Client: The target is an endonuclease from the Terrabacteria group.

Target sequence: MATVYLLHFARPISDAHTTQHYLGSTADLEKRLHQHQTGQSQARLPTVAHDLGIEMILARTWRGGHDLERRLKNRHEGKRLCPICNPRALARAGAQEK

Starting nanobody, numbered sequentially along the chain: QVQLVESGGGSVQAGGSLRLSCAASGNTDSILAMGWFRQAPGKEREGVAALATVSGRAYYADSVKGRFTVSLDNAKNTVYLQMNSLKPEDTALYYCAAGGVARLTSWYKSRYYDYWGQGTQVTVSA

Predicted complex (target, then binder):
Amino acid sequence: MATVYLLHFARPISDAHTTQHYLGSTADLEKRLHQHQTGQSQARLPTVAHDLGIEMILARTWRGGHDLERRLKNRHEGKRLCPICNPRALARAGAQEK
Amino acid sequence: QVQLVESGGGSVQAGGSLRLSCAASGNTDSILAMGWFRQAPGKEREGVAALATVSGRAYYADSVKGRFTVSLDNAKNTVYLQMNSLKPEDTALYYCAAGGVARLTSWYKSRYYDYWGQGTQVTVSA
């Protein structure tokens, strides 16, 4: 079963953007997080964060695969999903997944 | 709303082993990190080991690598710390901690953990 996960970057990737999140999905979360942490994931935003020394924080997970990842990306900004940026995010998690 | 209860502390001679347990109860679905901290008299609390609960990825302080192993039993919401080759300098009050997010590098900083146990004493005699 795949896992959808949200990374929160401890600070913005650049001075020109407020982007601080990355949504992904994987069948092996431990391996995928290691790839992000070592700059070996080939995903642009986590690779930039790694290269700049910006800490990546696993802020949220969902049980689901690529279809769930796509729906979350299409309907939400990452900051709305993130419990660090939006304290109400987890209070509505069950309602969103129904 | 999470309660943490540690057990397994005690006295042991140098070179010995102990296994600490930390049972989590309450709203445990929100926990993404669990870990162990320790505090010796007159010293600051320091991170010993931590684990990202969904991925199983473990982190260790350099002073305990190769001697201590952290693990999780998801069915019991219990994290363990297996401590081998114990030294007198491992003597401390050991705390279980849990957090709602998992930091990938700053896992050792106590301020990022929301819930704490009351601690269990480990004493290692020469």

Consultant: All the structures and binding outcomes here are computed predictions, not measurements.

Client: Is Leu104Tyr expected to increase the binder's affinity for the target?

Consultant: No, a decrease is expected. Neither the starting design nor this CDR3 variant has a reliable placement on the target, so contacts cannot explain the difference. Leu104 stays.

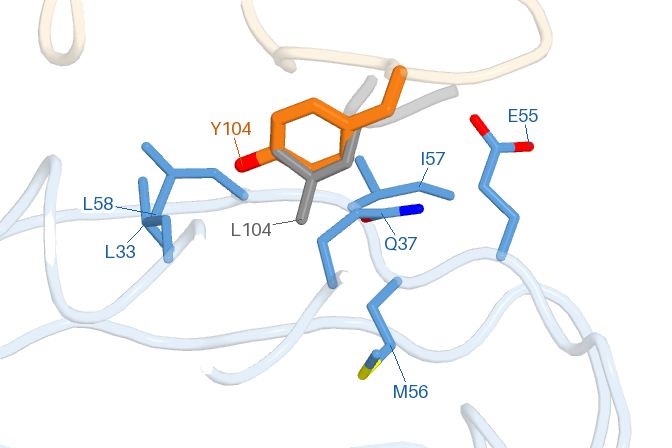
Leu104Tyr near target Leu33, Gln37 and Glu55 to Leu58, with the old side chain gray, the new one orange and target residues blue. Dashes in these pictures mark polar contacts in a single prediction; the text follows the consensus of the predictions, so the two can differ.

Client: Before I put Arg103Lys on the order sheet, does it hurt binding?

Consultant: Yes, predicted binding suffers. Lysine keeps the positive charge at this CDR3 position, but with both complexes uncertain, the cause is unclear. The starting design remains the baseline.

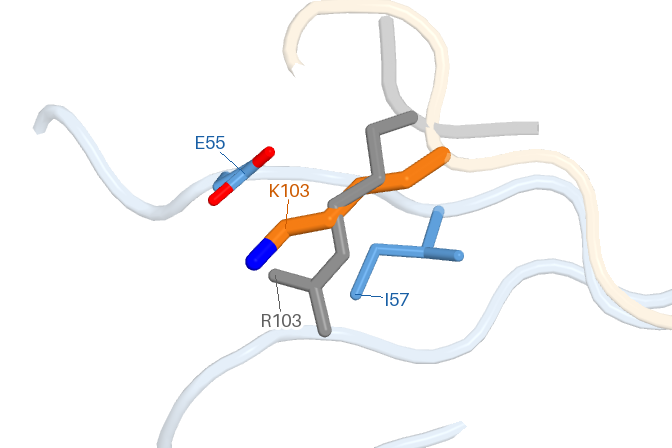
Arg103Lys beside target Glu55 and Ile57.

Client: In the model, does Tyr59Lys tighten or loosen the complex?

Consultant: It tightens the modelled complex. The binder now has a credible placement, with Lys59 in CDR2 hydrogen bonding to target Gln37. A flexible amine may reach that helix more easily than a tyrosine ring, though the old contacts are unknown. This becomes the baseline.

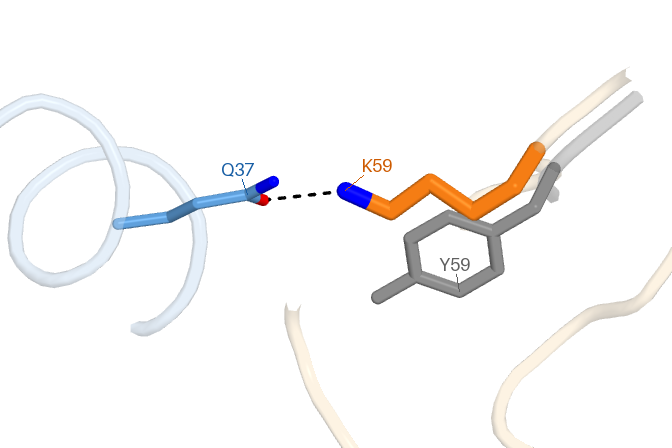
Tyr59Lys beside target Gln37.

Client: Might Arg57Phe make this a weaker binder?

Consultant: Yes, much weaker in the prediction. Arg57 in CDR2 lies against target Glu30 and His34 and forms a salt bridge with the glutamate. Phenylalanine cannot pair with that charge, which may be why the variant has no dependable placement.

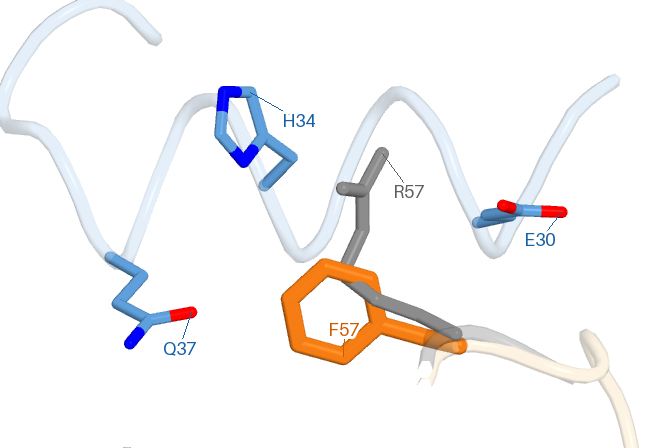
Arg57Phe overlaid on the earlier pose, with target Glu30, His34 and Gln37.

Client: What happens to affinity when Asp29Trp is introduced?

Consultant: Predicted affinity falls sharply. Asp29 in CDR1 only grazes target Gln96 and Lys98, yet with tryptophan the complex becomes uncertain. Such light contacts explain little, though added bulk or the loss of negative charge near the lysine could matter.

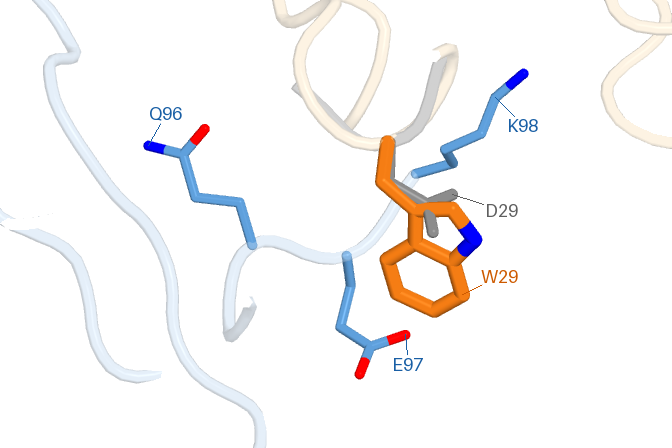
Asp29Trp overlaid on the earlier pose, with target Gln96, Glu97 and Lys98.

Client: Is Ala102Ile + Thr105Ser expected to increase affinity?

Consultant: No, a large decrease is expected. In the baseline's CDR3, Ala102 rests on target Leu58 and pairs with its backbone, while Thr105 touches target Gln37 and hydrogen bonds to Glu55. The variant has no clear binding position. A branched residue might disturb the backbone pairing, but the two effects cannot be separated here.

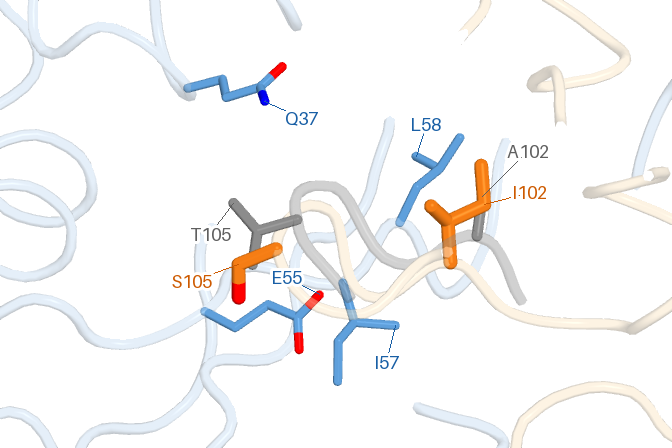
Ala102Ile + Thr105Ser overlaid on the earlier pose, with target Gln37, Glu55, Ile57 and Leu58.

Client: Before I order Leu104Gly, does it hurt binding?

Consultant: Yes, predicted binding suffers badly. Leu104 sits against target Met56, pairs with its backbone, and makes further backbone hydrogen bonds with target Gln37 and Glu55. Glycine could in principle keep those bonds, but no reliable complex emerges. Lost packing and a floppier loop are plausible causes.

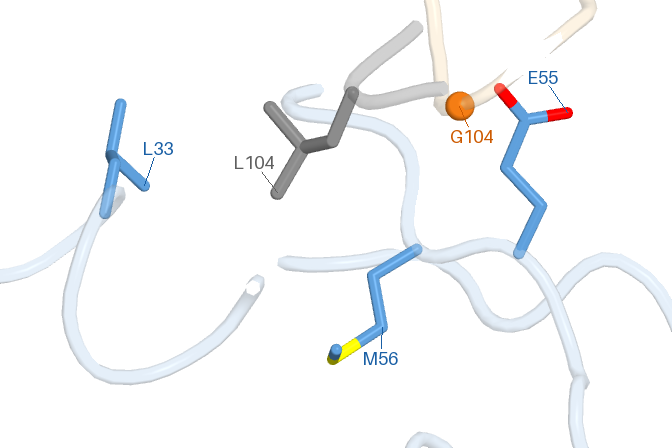
Leu104Gly overlaid on the earlier pose, with target Leu33, Glu55 and Met56.

Client: Does Thr53Trp tighten or loosen the modelled complex?

Consultant: It loosens it greatly in the model. Thr53 in CDR2 has no consistent target contact, so no lost interaction explains why the placement becomes doubtful. The large ring may be hard for the loop to accommodate.

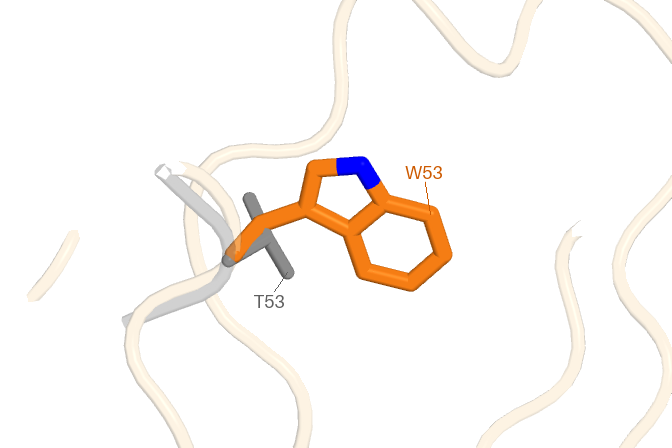
Thr53Trp, with no target residue close enough to be drawn.

Client: Could you tell me whether Ser106Asn makes a weaker binder?

Consultant: Yes, a far weaker one is predicted. Ser106 in CDR3 holds target Glu55 through both backbone and side-chain hydrogen bonds. Asparagine is also polar, but its longer reach may spoil that geometry, and the model cannot place the variant reliably.

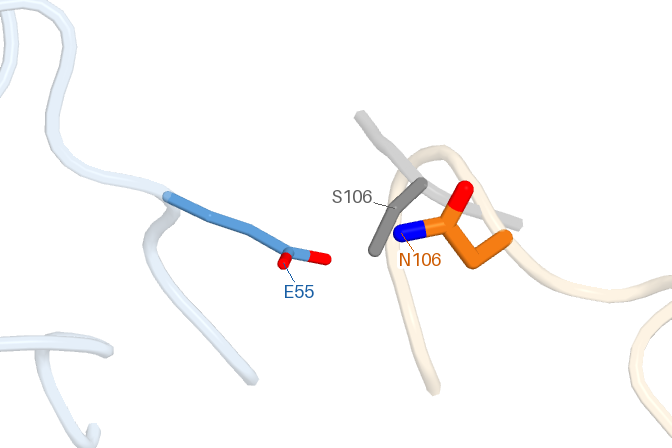
Ser106Asn beside target Glu55.

Client: What happens to affinity with Val101Leu?

Consultant: Computed affinity drops steeply. Val101 in CDR3 nestles among target Ile57, Ala59 and Ile84, whereas the leucine variant has no convincing fit. Both residues are hydrophobic, so this patch probably selects for valine's compact shape.

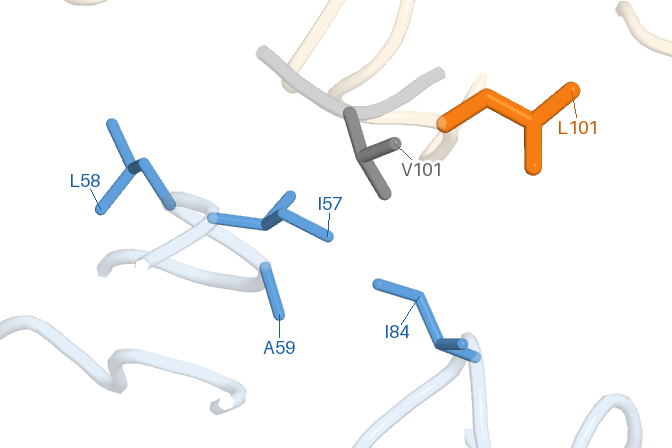
Val101Leu among target Ile57, Leu58, Ala59 and Ile84.

Client: Is Arg57Leu expected to raise affinity?

Consultant: No, a large decrease is expected, and the placement becomes uncertain. Like phenylalanine, leucine offers nonpolar surface but cannot replace the salt bridge to target Glu30. Together they suggest that hydrophobic bulk is insufficient beside target Glu30 and His34.

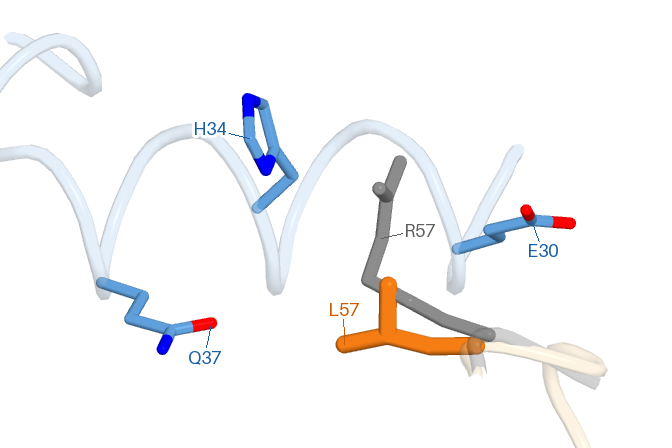
Arg57Leu overlaid on the earlier pose, with target Glu30, His34 and Gln37.

Client: Before Leu104Asn goes on the order sheet, does it hurt binding?

Consultant: Yes, severely, according to the prediction, and no trustworthy complex remains. Asparagine is close to leucine in size but polar, which suggests that the contact with target Met56 needs hydrophobic character as well as volume.

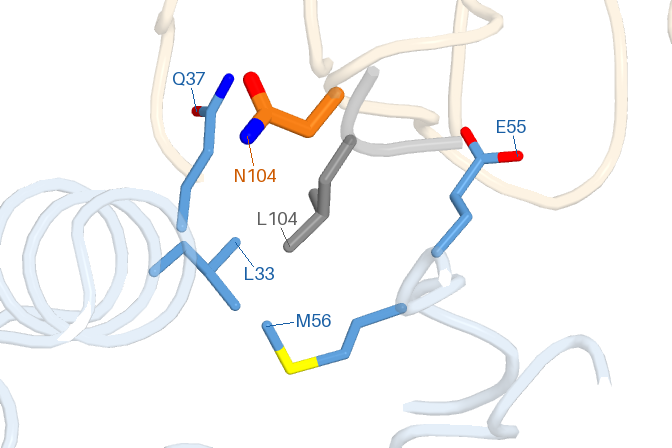
Leu104Asn overlaid on the earlier pose, with target Leu33, Gln37, Glu55 and Met56.

Client: In the model, does Ala52Val tighten or loosen the complex?

Consultant: It tightens the modelled complex greatly. Ala52 in CDR2 has no lasting contact, while valine just reaches target Leu33 and Leu58. Binder Arg57 gains packing against target Leu33, and binder Leu104 against target Gln37. Two hydrogen bonds go: binder Lys59 to target Gln37, and the Thr105 side chain to target Glu55.

Valine's own contacts are light, so the gain may come from the binder settling better against this hydrophobic surface. Ala52Val joins Tyr59Lys in the baseline.

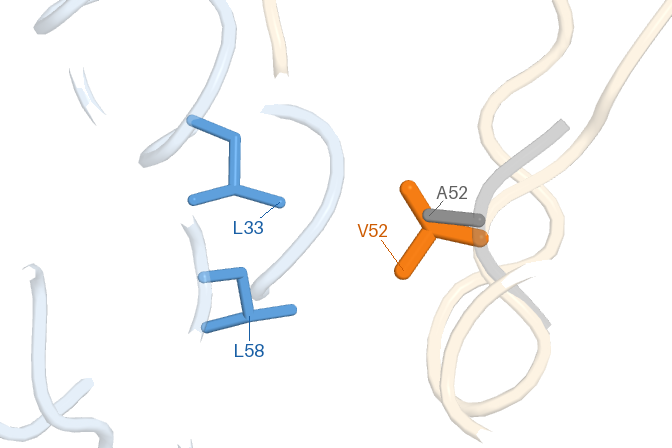
Ala52Val near target Leu33 and Leu58.

Client: I wonder whether Ser30Asp + Thr105Tyr makes a weaker binder.

Consultant: Not weaker, just about equivalent in the prediction. Asp30 in CDR1 meets target Leu90, where serine has no regular partner, and Tyr105 keeps threonine's packing and backbone hydrogen bond with target Glu55. Binder Val52 closes on target Leu33, but Leu104 loses its packing against target Gln37. These shifts may cancel out, and neither mutation is kept.

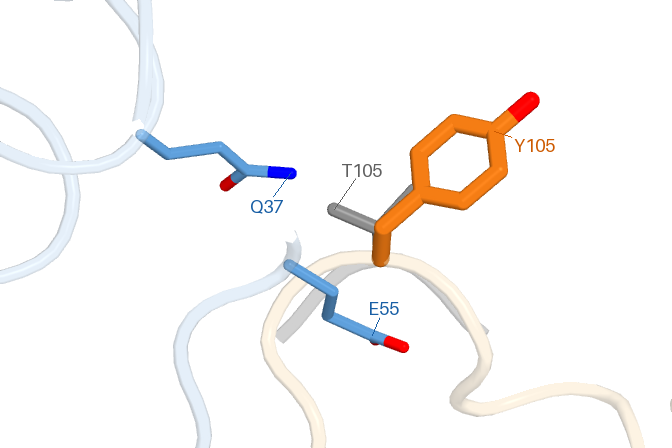
Thr105Tyr beside target Gln37 and Glu55.

Client: What happens to affinity when Leu104Phe is introduced?

Consultant: Predicted affinity falls a long way. The ring contacts target Leu33, Gln37 and Met56, but leucine's backbone hydrogen bonds with Met56 and Gln37 disappear. Binder Arg57 and Thr105 also lose some packing, and new hydrogen bonds from binder positions 104 and 105 to target Glu55 do not appear to compensate. The larger side chain may push CDR3 out of line with the target strand.

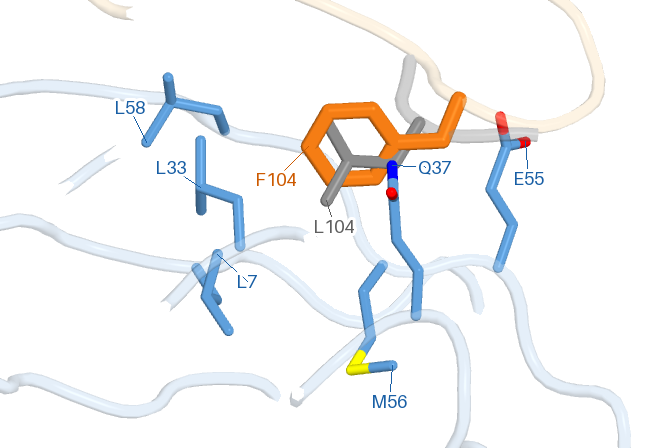
Leu104Phe among target Leu7, Leu33, Gln37, Glu55, Met56 and Leu58.

Client: Is Ala102Phe + Arg103Tyr expected to increase affinity?

Consultant: Yes, an increase is expected. Phe102 preserves the backbone pairing with target Leu58. Tyr103 lies against target Glu55 and Ile57 as arginine does, though without the salt bridge to Glu55. Elsewhere, binder Ile31 and Thr53 gain hydrogen bonds to target Lys98, and Val52 sits more firmly on target Leu58, while Thr105 loses its packing against target Glu55.

The aromatic pair may seat the loops better, but neither mutation can be credited alone. Both enter the baseline.

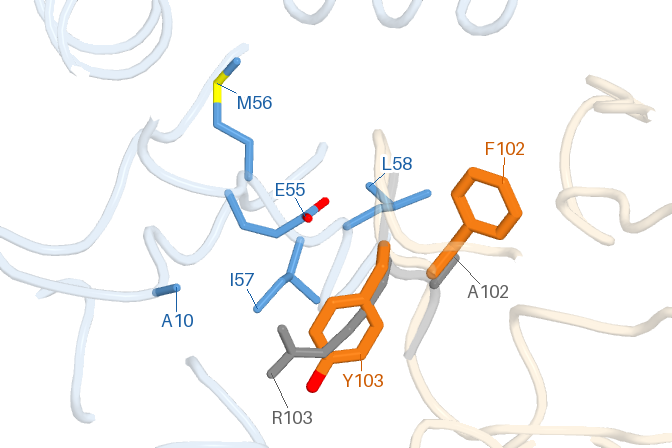
Ala102Phe + Arg103Tyr near target Ala10 and Glu55 to Leu58.

Client: Before I order Ser30Thr, does it hurt binding?

Consultant: No, it is predicted to be essentially neutral. Binder Ser30 brushes target Ala95 and Gln96, and threonine brushes only Gln96. An extra methyl group seems to matter little at this edge, so the baseline keeps serine.

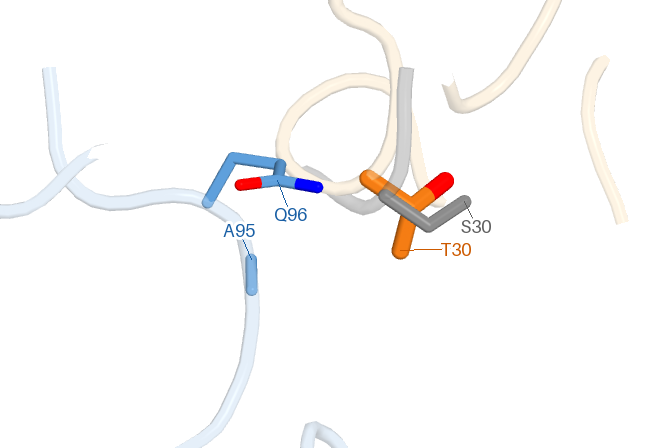
Ser30Thr near target Ala95 and Gln96.

Client: Does Thr105Ser + Tyr108Pro tighten or loosen the modelled complex?

Consultant: It loosens the modelled complex greatly. Ser105 retains the backbone hydrogen bond to target Glu55, and binder position 108 has no persistent contact either way. Although Leu104 gains contact with target His36, binder Ile31 and Thr53 lose their bonds to target Lys98, and Val54 comes away from target Leu29. Proline might reshape CDR3, but Thr105Ser appears in two unfavorable pairs and cannot be cleared. Neither mutation is kept.

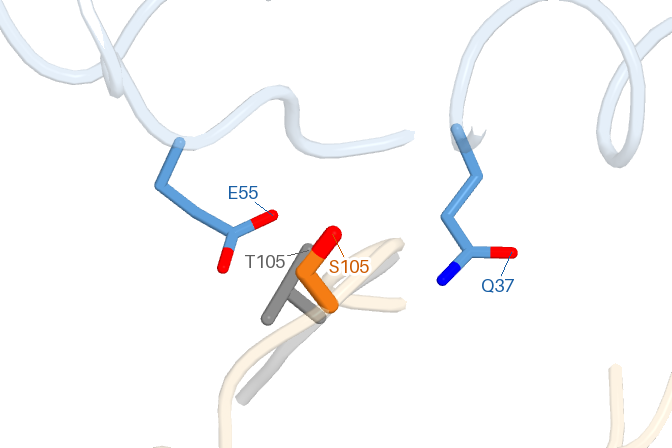
Thr105Ser beside target Gln37 and Glu55.

Client: Which design comes out best overall?

Consultant: The one carrying Ala52Val + Tyr59Lys + Ala102Phe + Arg103Tyr. It is predicted to bind far better than the start, with a confidently modelled interface.

Its sequence: QVQLVESGGGSVQAGGSLRLSCAASGNTDSILAMGWFRQAPGKEREGVAALVTVSGRAKYADSVKGRFTVSLDNAKNTVYLQMNSLKPEDTALYYCAAGGVFYLTSWYKSRYYDYWGQGTQVTVSA

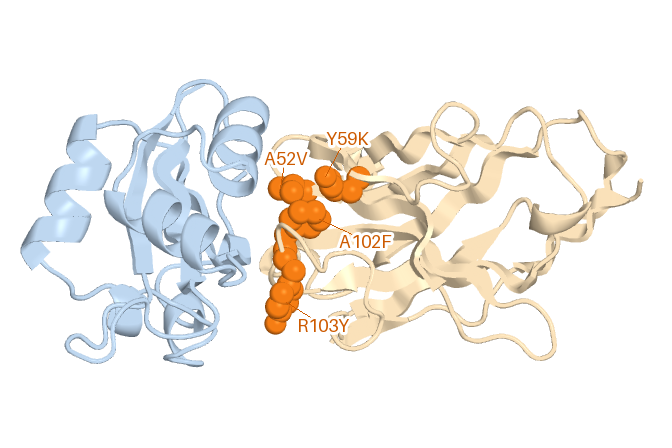
The whole final complex, with the target pale blue, the binder pale orange and side chains that differ from the start as orange spheres.

Client: What does this target want from a binder?

Consultant: The predictions favor a CDR3 that runs along the target strand, with the backbones of binder positions 102 and 104 bonded to target Leu58 and Met56. They favor compact valine at 101, leucine at 104, and a small hydroxyl at 106 for target Glu55. Phenylalanine and tyrosine suit 102 and 103 as a pair.

In CDR2, they favor valine at 52 near target Leu33 and Leu58, threonine at 53 for target Lys98, and arginine at 57 against target Glu30 and His34, although the final model shows packing there without the salt bridge. Lysine is preferred to tyrosine at 59, even though its hydrogen bond does not persist. Binder Asp29, Ile31 and Leu32 add contacts with the target's C-terminal loop, while position 30 appears tolerant.

The predictions argue against tryptophan at binder 29 or 53, hydrophobic replacements at 57, leucine at 101, asparagine at 106, and glycine, asparagine or aromatic rings at 104. They also disfavor Thr105Ser paired with Ala102Ile or Tyr108Pro. Added bulk seems to pay only where the backbone pairing with the target strand survives.